Shaping a minibinder for an anti-sigma factor antagonist

A serine at the start of a helix, flanked by an aspartate and a phenylalanine, marks this site on an anti-sigma factor antagonist from unclassified Acidobacteriota. Facing it is a helical minibinder of 70 residues. All structures and binding effects here come from computation, not measurement.

Target: MVCNETRSGGPMSLAITSRIVSGVVIVDVSGKLRFLEFGLPDQINELLEEGHRDFVLNLANVTYVDSFGLGQLITIWTSIRNKGGQLILLRPTDHLQKLFHITKLDSVFNTAGEEVQAVRSARKNLTVSAQTT

Starting binder: SEAEVARIFATLDRLLEREDASFEEVMRFLAEQRRKLQRLAAEGGELAARAYEFFRGLYEFVRRRYEESA

Backbone model:
Amino acid sequence: MVCNETRSGGPMSLAITSRIVSGVVIVDVSGKLRFLEFGLPDQINELLEEGHRDFVLNLANVTYVDSFGLGQLITIWTSIRNKGGQLILLRPTDHLQKLFHITKLDSVFNTAGEEVQAVRSARKNLTVSAQTT
Amino acid sequence: SEAEVARIFATLDRLLEREDASFEEVMRFLAEQRRKLQRLAAEGGELAARAYEFFRGLYEFVRRRYEESA
Repeated sequence: MVCNETRSGGPMSLAITSRIVSGVVIVDVSGKLRFLEFGLPDQINELLEEGHRDFVLNLANVTYVDSFGLGQLITIWTSIRNKGGQLILLRPTDHLQKLFHITKLDSVFNTAGEEVQAVRSARKNLTVSAQTT
Repeated sequence: SEAEVARIFATLDRLLEREDASFEEVMRFLAEQRRKLQRLAAEGGELAARAYEFFRGLYEFVRRRYEESA
């Protein structure tokens, strides 16, 4: 059980939890993706080593992303893709979408506004081996 | 040094926060600073090496988009 109600005022920690829905790993992230925060790429790499391939990264509670954090997202995308997996970004904030626009990354990341849609999009890769319609 | 790494990212952050920043300005900054950060990573230090990994990833994606739009 994880009780995670983060307060402003001290060092902001990044909170990362994961759960599995229909074979897709949902990674719930809360806080800031900023300089010297390495937790997210490390957690993703651990999940990849466990054999997971299809991910939804829930960014609804990510309140700030700096350029270092943007690079982390790119690295995560690349790591997942290199292993044949999929990454869907769920509910990126307006701040993050602004960063995507100025760097022209908004056409690189697949995004979704609702979890069900995100899971469905991620699962398309899971069905490629048996059927394609 | 770690201070140099921090300055590169802080400057990029300020650039990305400007309302008048252009894609070309971002691309030019990334290209110039990638070489500097690569050198810092080659000189050693875990921060510089990990920071370069993230920076290079961002640079490569922006560069490819720039070339596709040219």

Each mutant is made from, and compared with, the template, meaning the best design so far. All swaps are in the binder.

1. Could you tell me whether the Asp13Tyr, Leu47Tyr mutant loses or gains affinity? Result: It loses a great deal of predicted affinity. Asp13 hydrogen-bonds to the backbone and side chain of target Ser67, while Leu47 rests against target Phe35, Leu36 and Phe38. The mutant cannot be placed reliably on the target, and either tyrosine could be responsible.

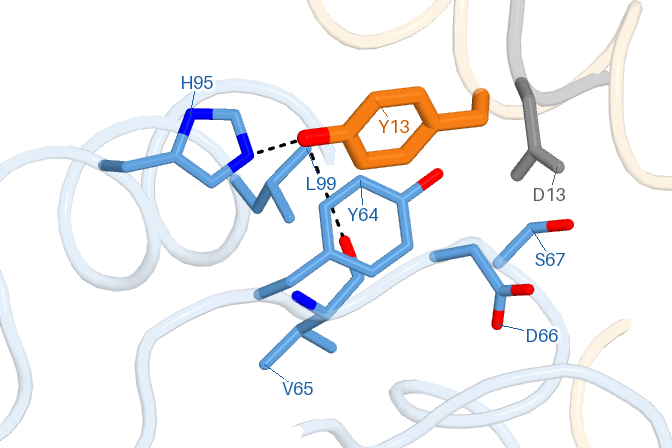
Asp13Tyr near target Tyr64, Asp66 and Ser67, with the old side chain gray, the new one orange and target residues blue. Each close-up shows one of several predicted models, with close polar atoms joined by dashes; the discussion ignores those that don't recur across predictions.

2. What does Leu12His do to binding? Result: It severely impairs predicted binding. Histidine keeps leucine's contact with target Ser67 and adds a hydrogen bond to it. However, binder Asp13 loses its bond to that serine's side chain and engages target Tyr64 and Asp66 instead. The new bond may come at the expense of a better arrangement.

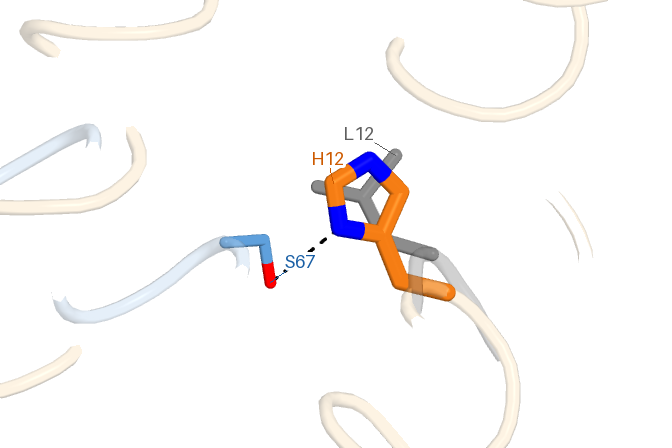
Leu12His beside target Ser67.

3. Does the Phe9Met, Asp13Asn mutant gain or lose affinity? Result: It is predicted to lose heavily. Phe9 lies against target Phe35, Ser67 and Phe68, and Asp13 bonds to Ser67, but the mutant has no dependable binding position. Losing the aromatic ring, the negative charge or both could explain this.

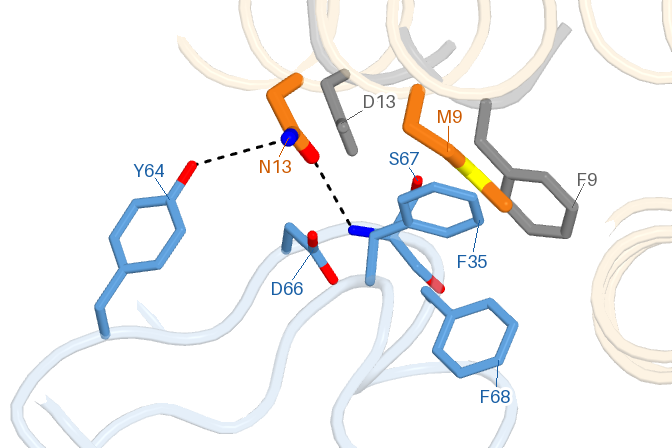
Phe9Met and Asp13Asn with target Phe35, Asp66, Ser67 and Phe68.

4. Suppose someone swaps in Glu53Ile: is that an upgrade? Result: No, more of a wash in the prediction. Both side chains only graze target Thr75, so there is probably little interaction to gain or lose.

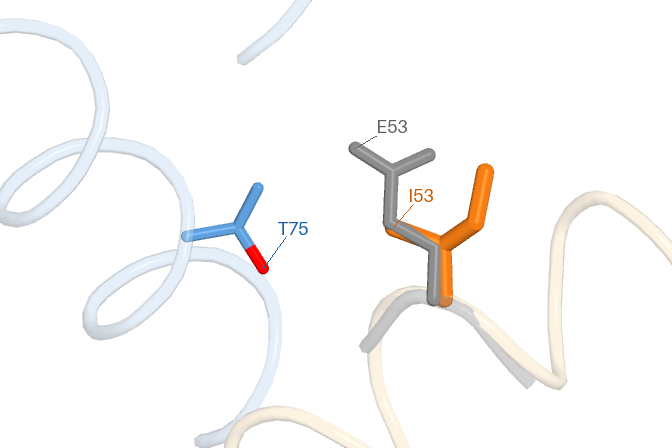
Glu53Ile near target Thr75.

5. Up, down or flat: how does Asp13Lys affect binding? Result: Predicted binding goes far down, and no reliable complex emerges. Reversing the charge might seem attractive, since Asp13 sits near the negative target Asp66. But aspartate can accept hydrogen bonds from target Ser67 at the start of its helix, which lysine's side chain cannot, and this apparently outweighs the repulsion.

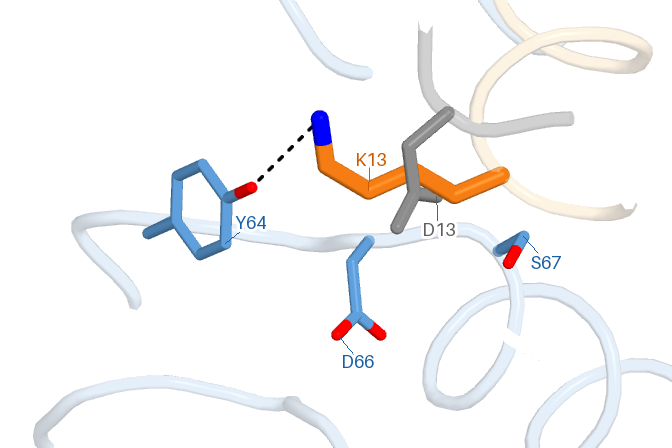
Asp13Lys with target Tyr64, Asp66 and Ser67.

6. Is Arg50Val a stronger binder than the template? Result: No, it is predicted to be much weaker. Valine still touches target Phe38 but loses arginine's salt bridge to target Asp42. Binder Phe54 and Arg65 also slip away from target Pro41 and Lys104, respectively. Both reach and charge may matter here.

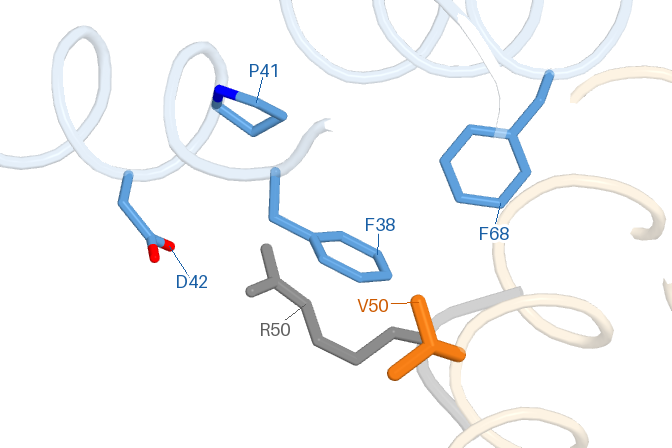
Arg50Val with target Phe38, Pro41, Asp42 and Phe68.

7. Would you say Asp13Leu loses or gains affinity against the template? Result: Computed affinity falls sharply, and the binder's placement becomes uncertain. Leucine is near aspartate's size, but its side chain cannot hydrogen-bond to target Ser67. As with lysine, removing the repulsion from target Asp66 seems not to repay that loss.

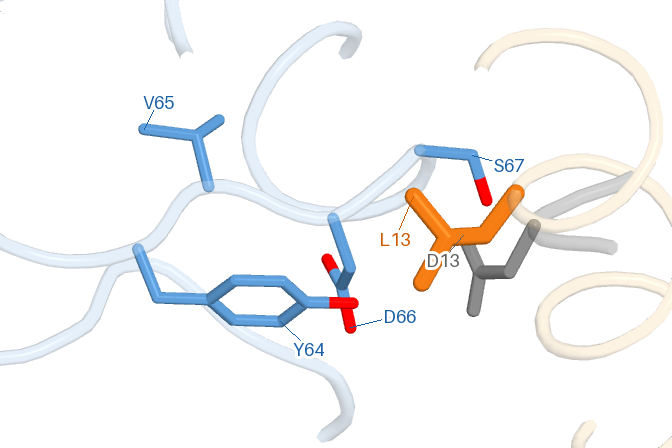
Asp13Leu, laid onto the template's pose, with target Tyr64, Val65, Asp66 and Ser67.

8. What effect does Glu2Ile have on binding? Result: It enhances predicted binding. Glutamate has no steady partner, whereas isoleucine settles against target Leu36, which binder Leu47 stops touching. A branched hydrocarbon plausibly suits this greasy loop. This mutant becomes the template.

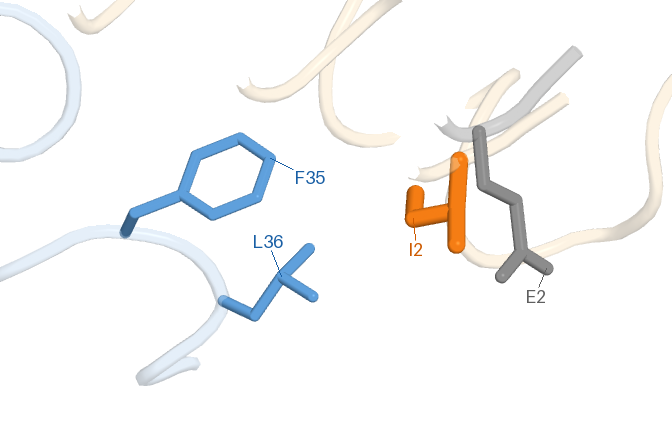
Glu2Ile with target Phe35 and Leu36.

9. Does Leu47Glu gain or lose affinity for the target? Result: It gains predicted affinity. In the template, Leu47 touches only target Phe38, while glutamate reaches both Phe38 and Leu36. Its methylene groups may lie on these residues while its charged tip stays in water, though no salt bridge appears. The swap joins Glu2Ile in the template.

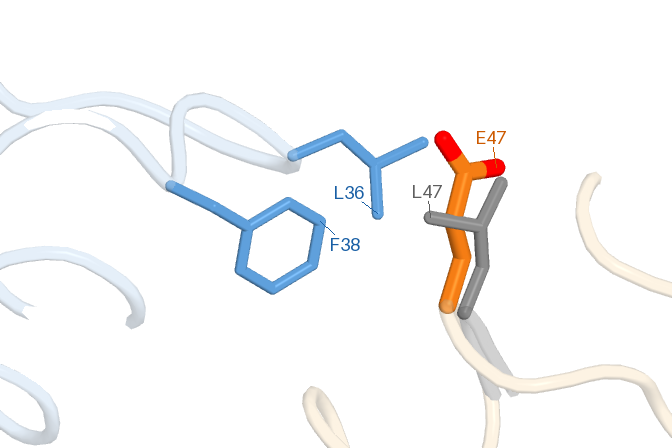
Leu47Glu with target Leu36 and Phe38.

10. Would swapping in Arg65His be an upgrade? Result: No, a predicted downgrade. Histidine keeps the contact with target Lys104 and adds Val108, but gives up arginine's hydrogen bond to target Ser107. Binder Phe61 also loses touch with Lys104. The shorter side chain probably cannot span the distance to the serine.

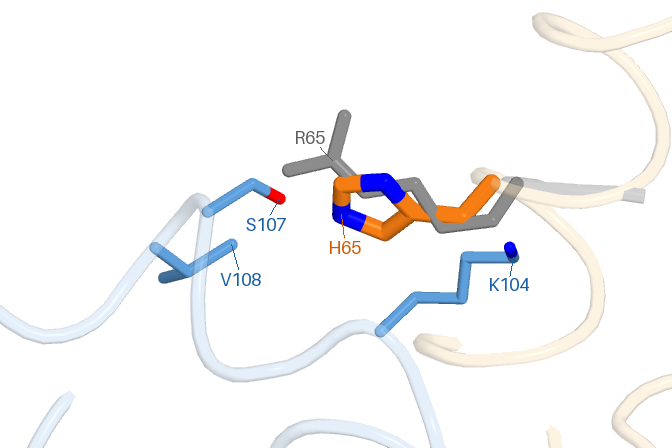
Arg65His with target Lys104, Ser107 and Val108.

11. Up, down or flat: where do Arg50Lys and Phe61Asp together take binding? Result: Down, as modelled. Lysine preserves the contact with target Phe38 and the salt bridge to Asp42. Phe61 meets target Ile74, Lys104, Leu105 and Val108, of which aspartate retains only Leu105, and binder Arg65 loses its bond to target Ser107. Putting a charge in this largely hydrophobic patch is the likelier cause, although neither swap is tested alone.

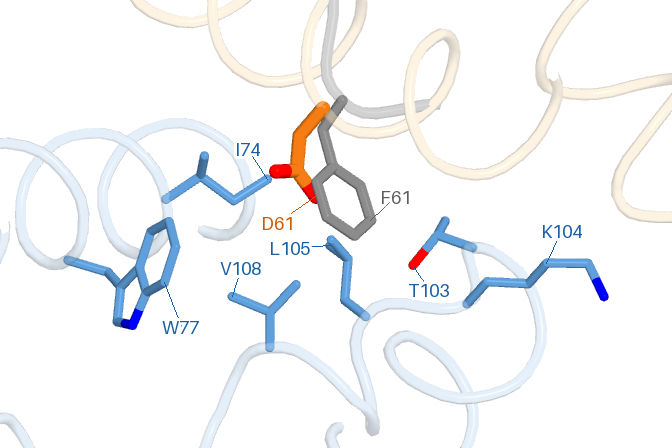
Phe61Asp with target Ile74, Trp77, Lys104, Leu105 and Val108.

12. Is the Ile2Gln, Arg50Met mutant a stronger binder than the template? Result: No, it is computed to be weaker. Glutamine lets go of target Leu36, and methionine stays on target Phe38 without the bridge to Asp42. Binder Ala51 also leaves target Phe68, among other shifts. Either swap could contribute. The drop is milder than with Arg50Val, hinting that a long side chain helps even when uncharged, though the templates differ.

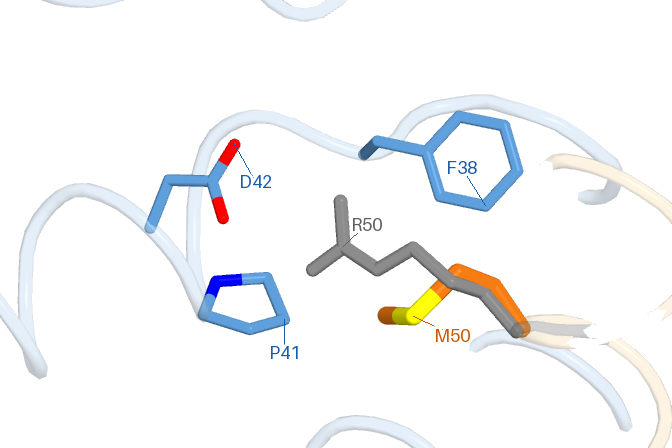
Arg50Met with target Phe38, Pro41 and Asp42.

13. Can you tell me whether Phe9Tyr loses or gains affinity? Result: Neither gain nor loss is predicted. Both rings lie against target Phe35, Ser67 and Phe68. A backbone hydrogen bond to Ser67 disappears, as does some packing elsewhere, suggesting that the ring's contacts matter more than that bond. The template keeps Phe9.

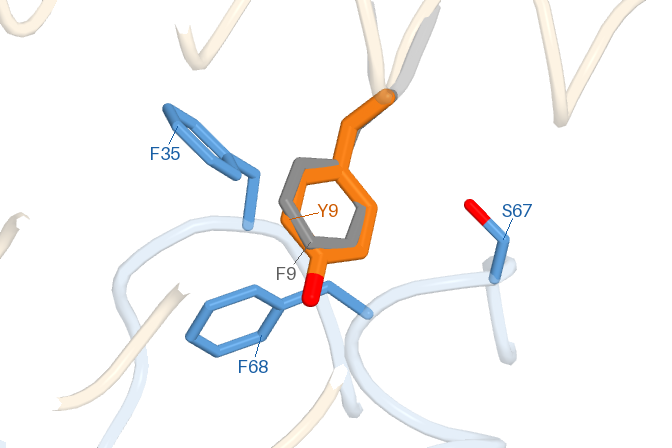
Phe9Tyr with target Phe35, Ser67 and Phe68.

14. What do Phe23Leu and Gly57Asp together do to binding? Result: They enhance modelled binding. Leucine keeps phenylalanine's contacts with target Thr103 and Lys104. Where glycine merely brushes target Ile74, aspartate hydrogen-bonds to target Thr75. Elsewhere, binder Ile2, Phe61 and Val62 pick up target Phe35, Trp77 and Thr103, respectively, while Phe61 leaves Lys104. The new bond is a plausible contributor, but the credit cannot be divided. Both swaps enter the template.

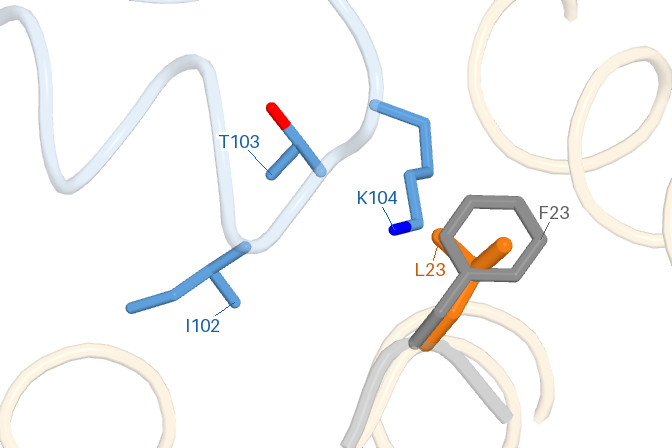
Phe23Leu with target Ile102, Thr103 and Lys104.

15. Does Phe54Tyr gain or lose affinity? Result: Neither; expected affinity is about unchanged. Tyrosine loses target Pro41 but still covers Phe38, Phe68, Gly71, Gln72 and Thr75, so either flat ring seems to fit this surface. The template keeps Phe54.

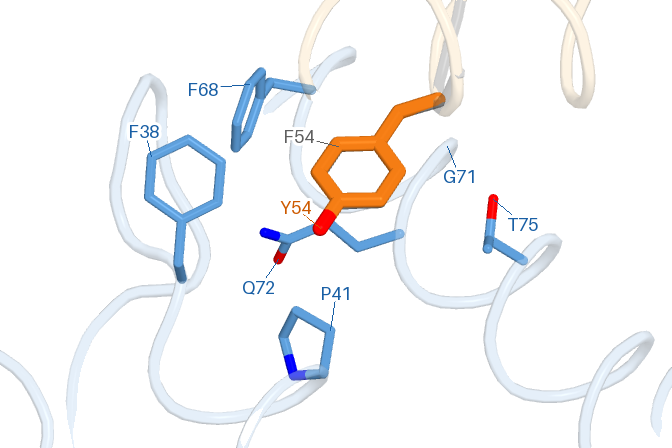
Phe54Tyr with target Phe38, Pro41, Phe68, Gly71, Gln72 and Thr75.

16. Suppose Ala6Arg is swapped in: is that an upgrade? Result: No, the prediction is about even. Both residues touch target Phe35, and arginine finds no charged partner, so its extra length may simply extend into water. The template keeps Ala6.

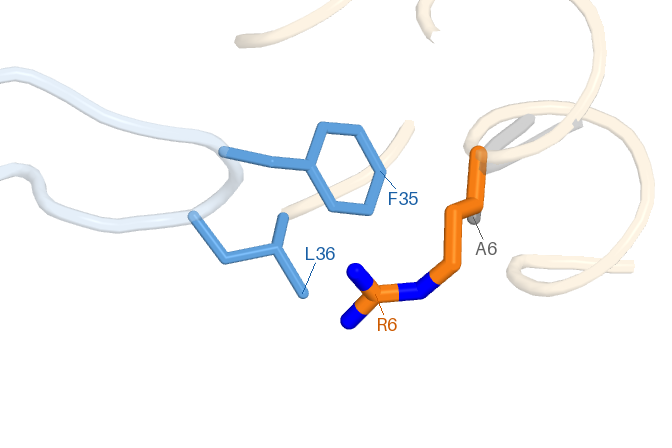
Ala6Arg with target Phe35 and Leu36.

The best design overall is mutant 14, which carries Glu2Ile, Phe23Leu, Leu47Glu and Gly57Asp. Its interface is modelled with confidence, and it is predicted to bind far better than the starting binder.

Final binder: SIAEVARIFATLDRLLEREDASLEEVMRFLAEQRRKLQRLAAEGGEEAARAYEFFRDLYEFVRRRYEESA

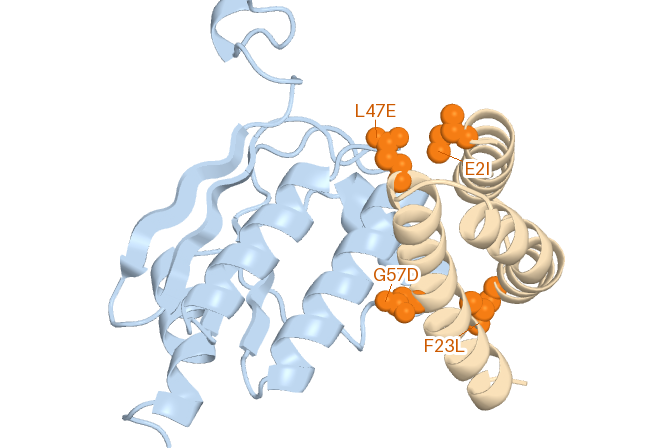
The final complex, with the target pale blue, the binder pale orange and the side chains that differ from the start as orange spheres.

Against this target, the predictions favor aromatic rings at binder positions 9 and 54, where phenylalanine and tyrosine fare alike among target Phe35, Phe38 and Phe68. They also favor hydrophobic Ile2 on target Phe35 and Leu36, glutamate over leucine at nearby binder position 47, and probably a large nonpolar residue at 61, facing target Ile74, Trp77, Leu105 and Val108.

Around this packing, the predictions favor specific polar partners: binder Asp13 for target Ser67, a long positive side chain at 50 for target Asp42, and Arg65 for target Ser107. Binder Asp57, bonding to target Thr75, is favored in combination with Leu23, while the swaps tried at 6 and 53 make little difference. The predictions argue against replacing binder Asp13 just because a like charge is near, putting histidine beside it at 12, shortening 50 or 65 and, less certainly, placing a charge at 61.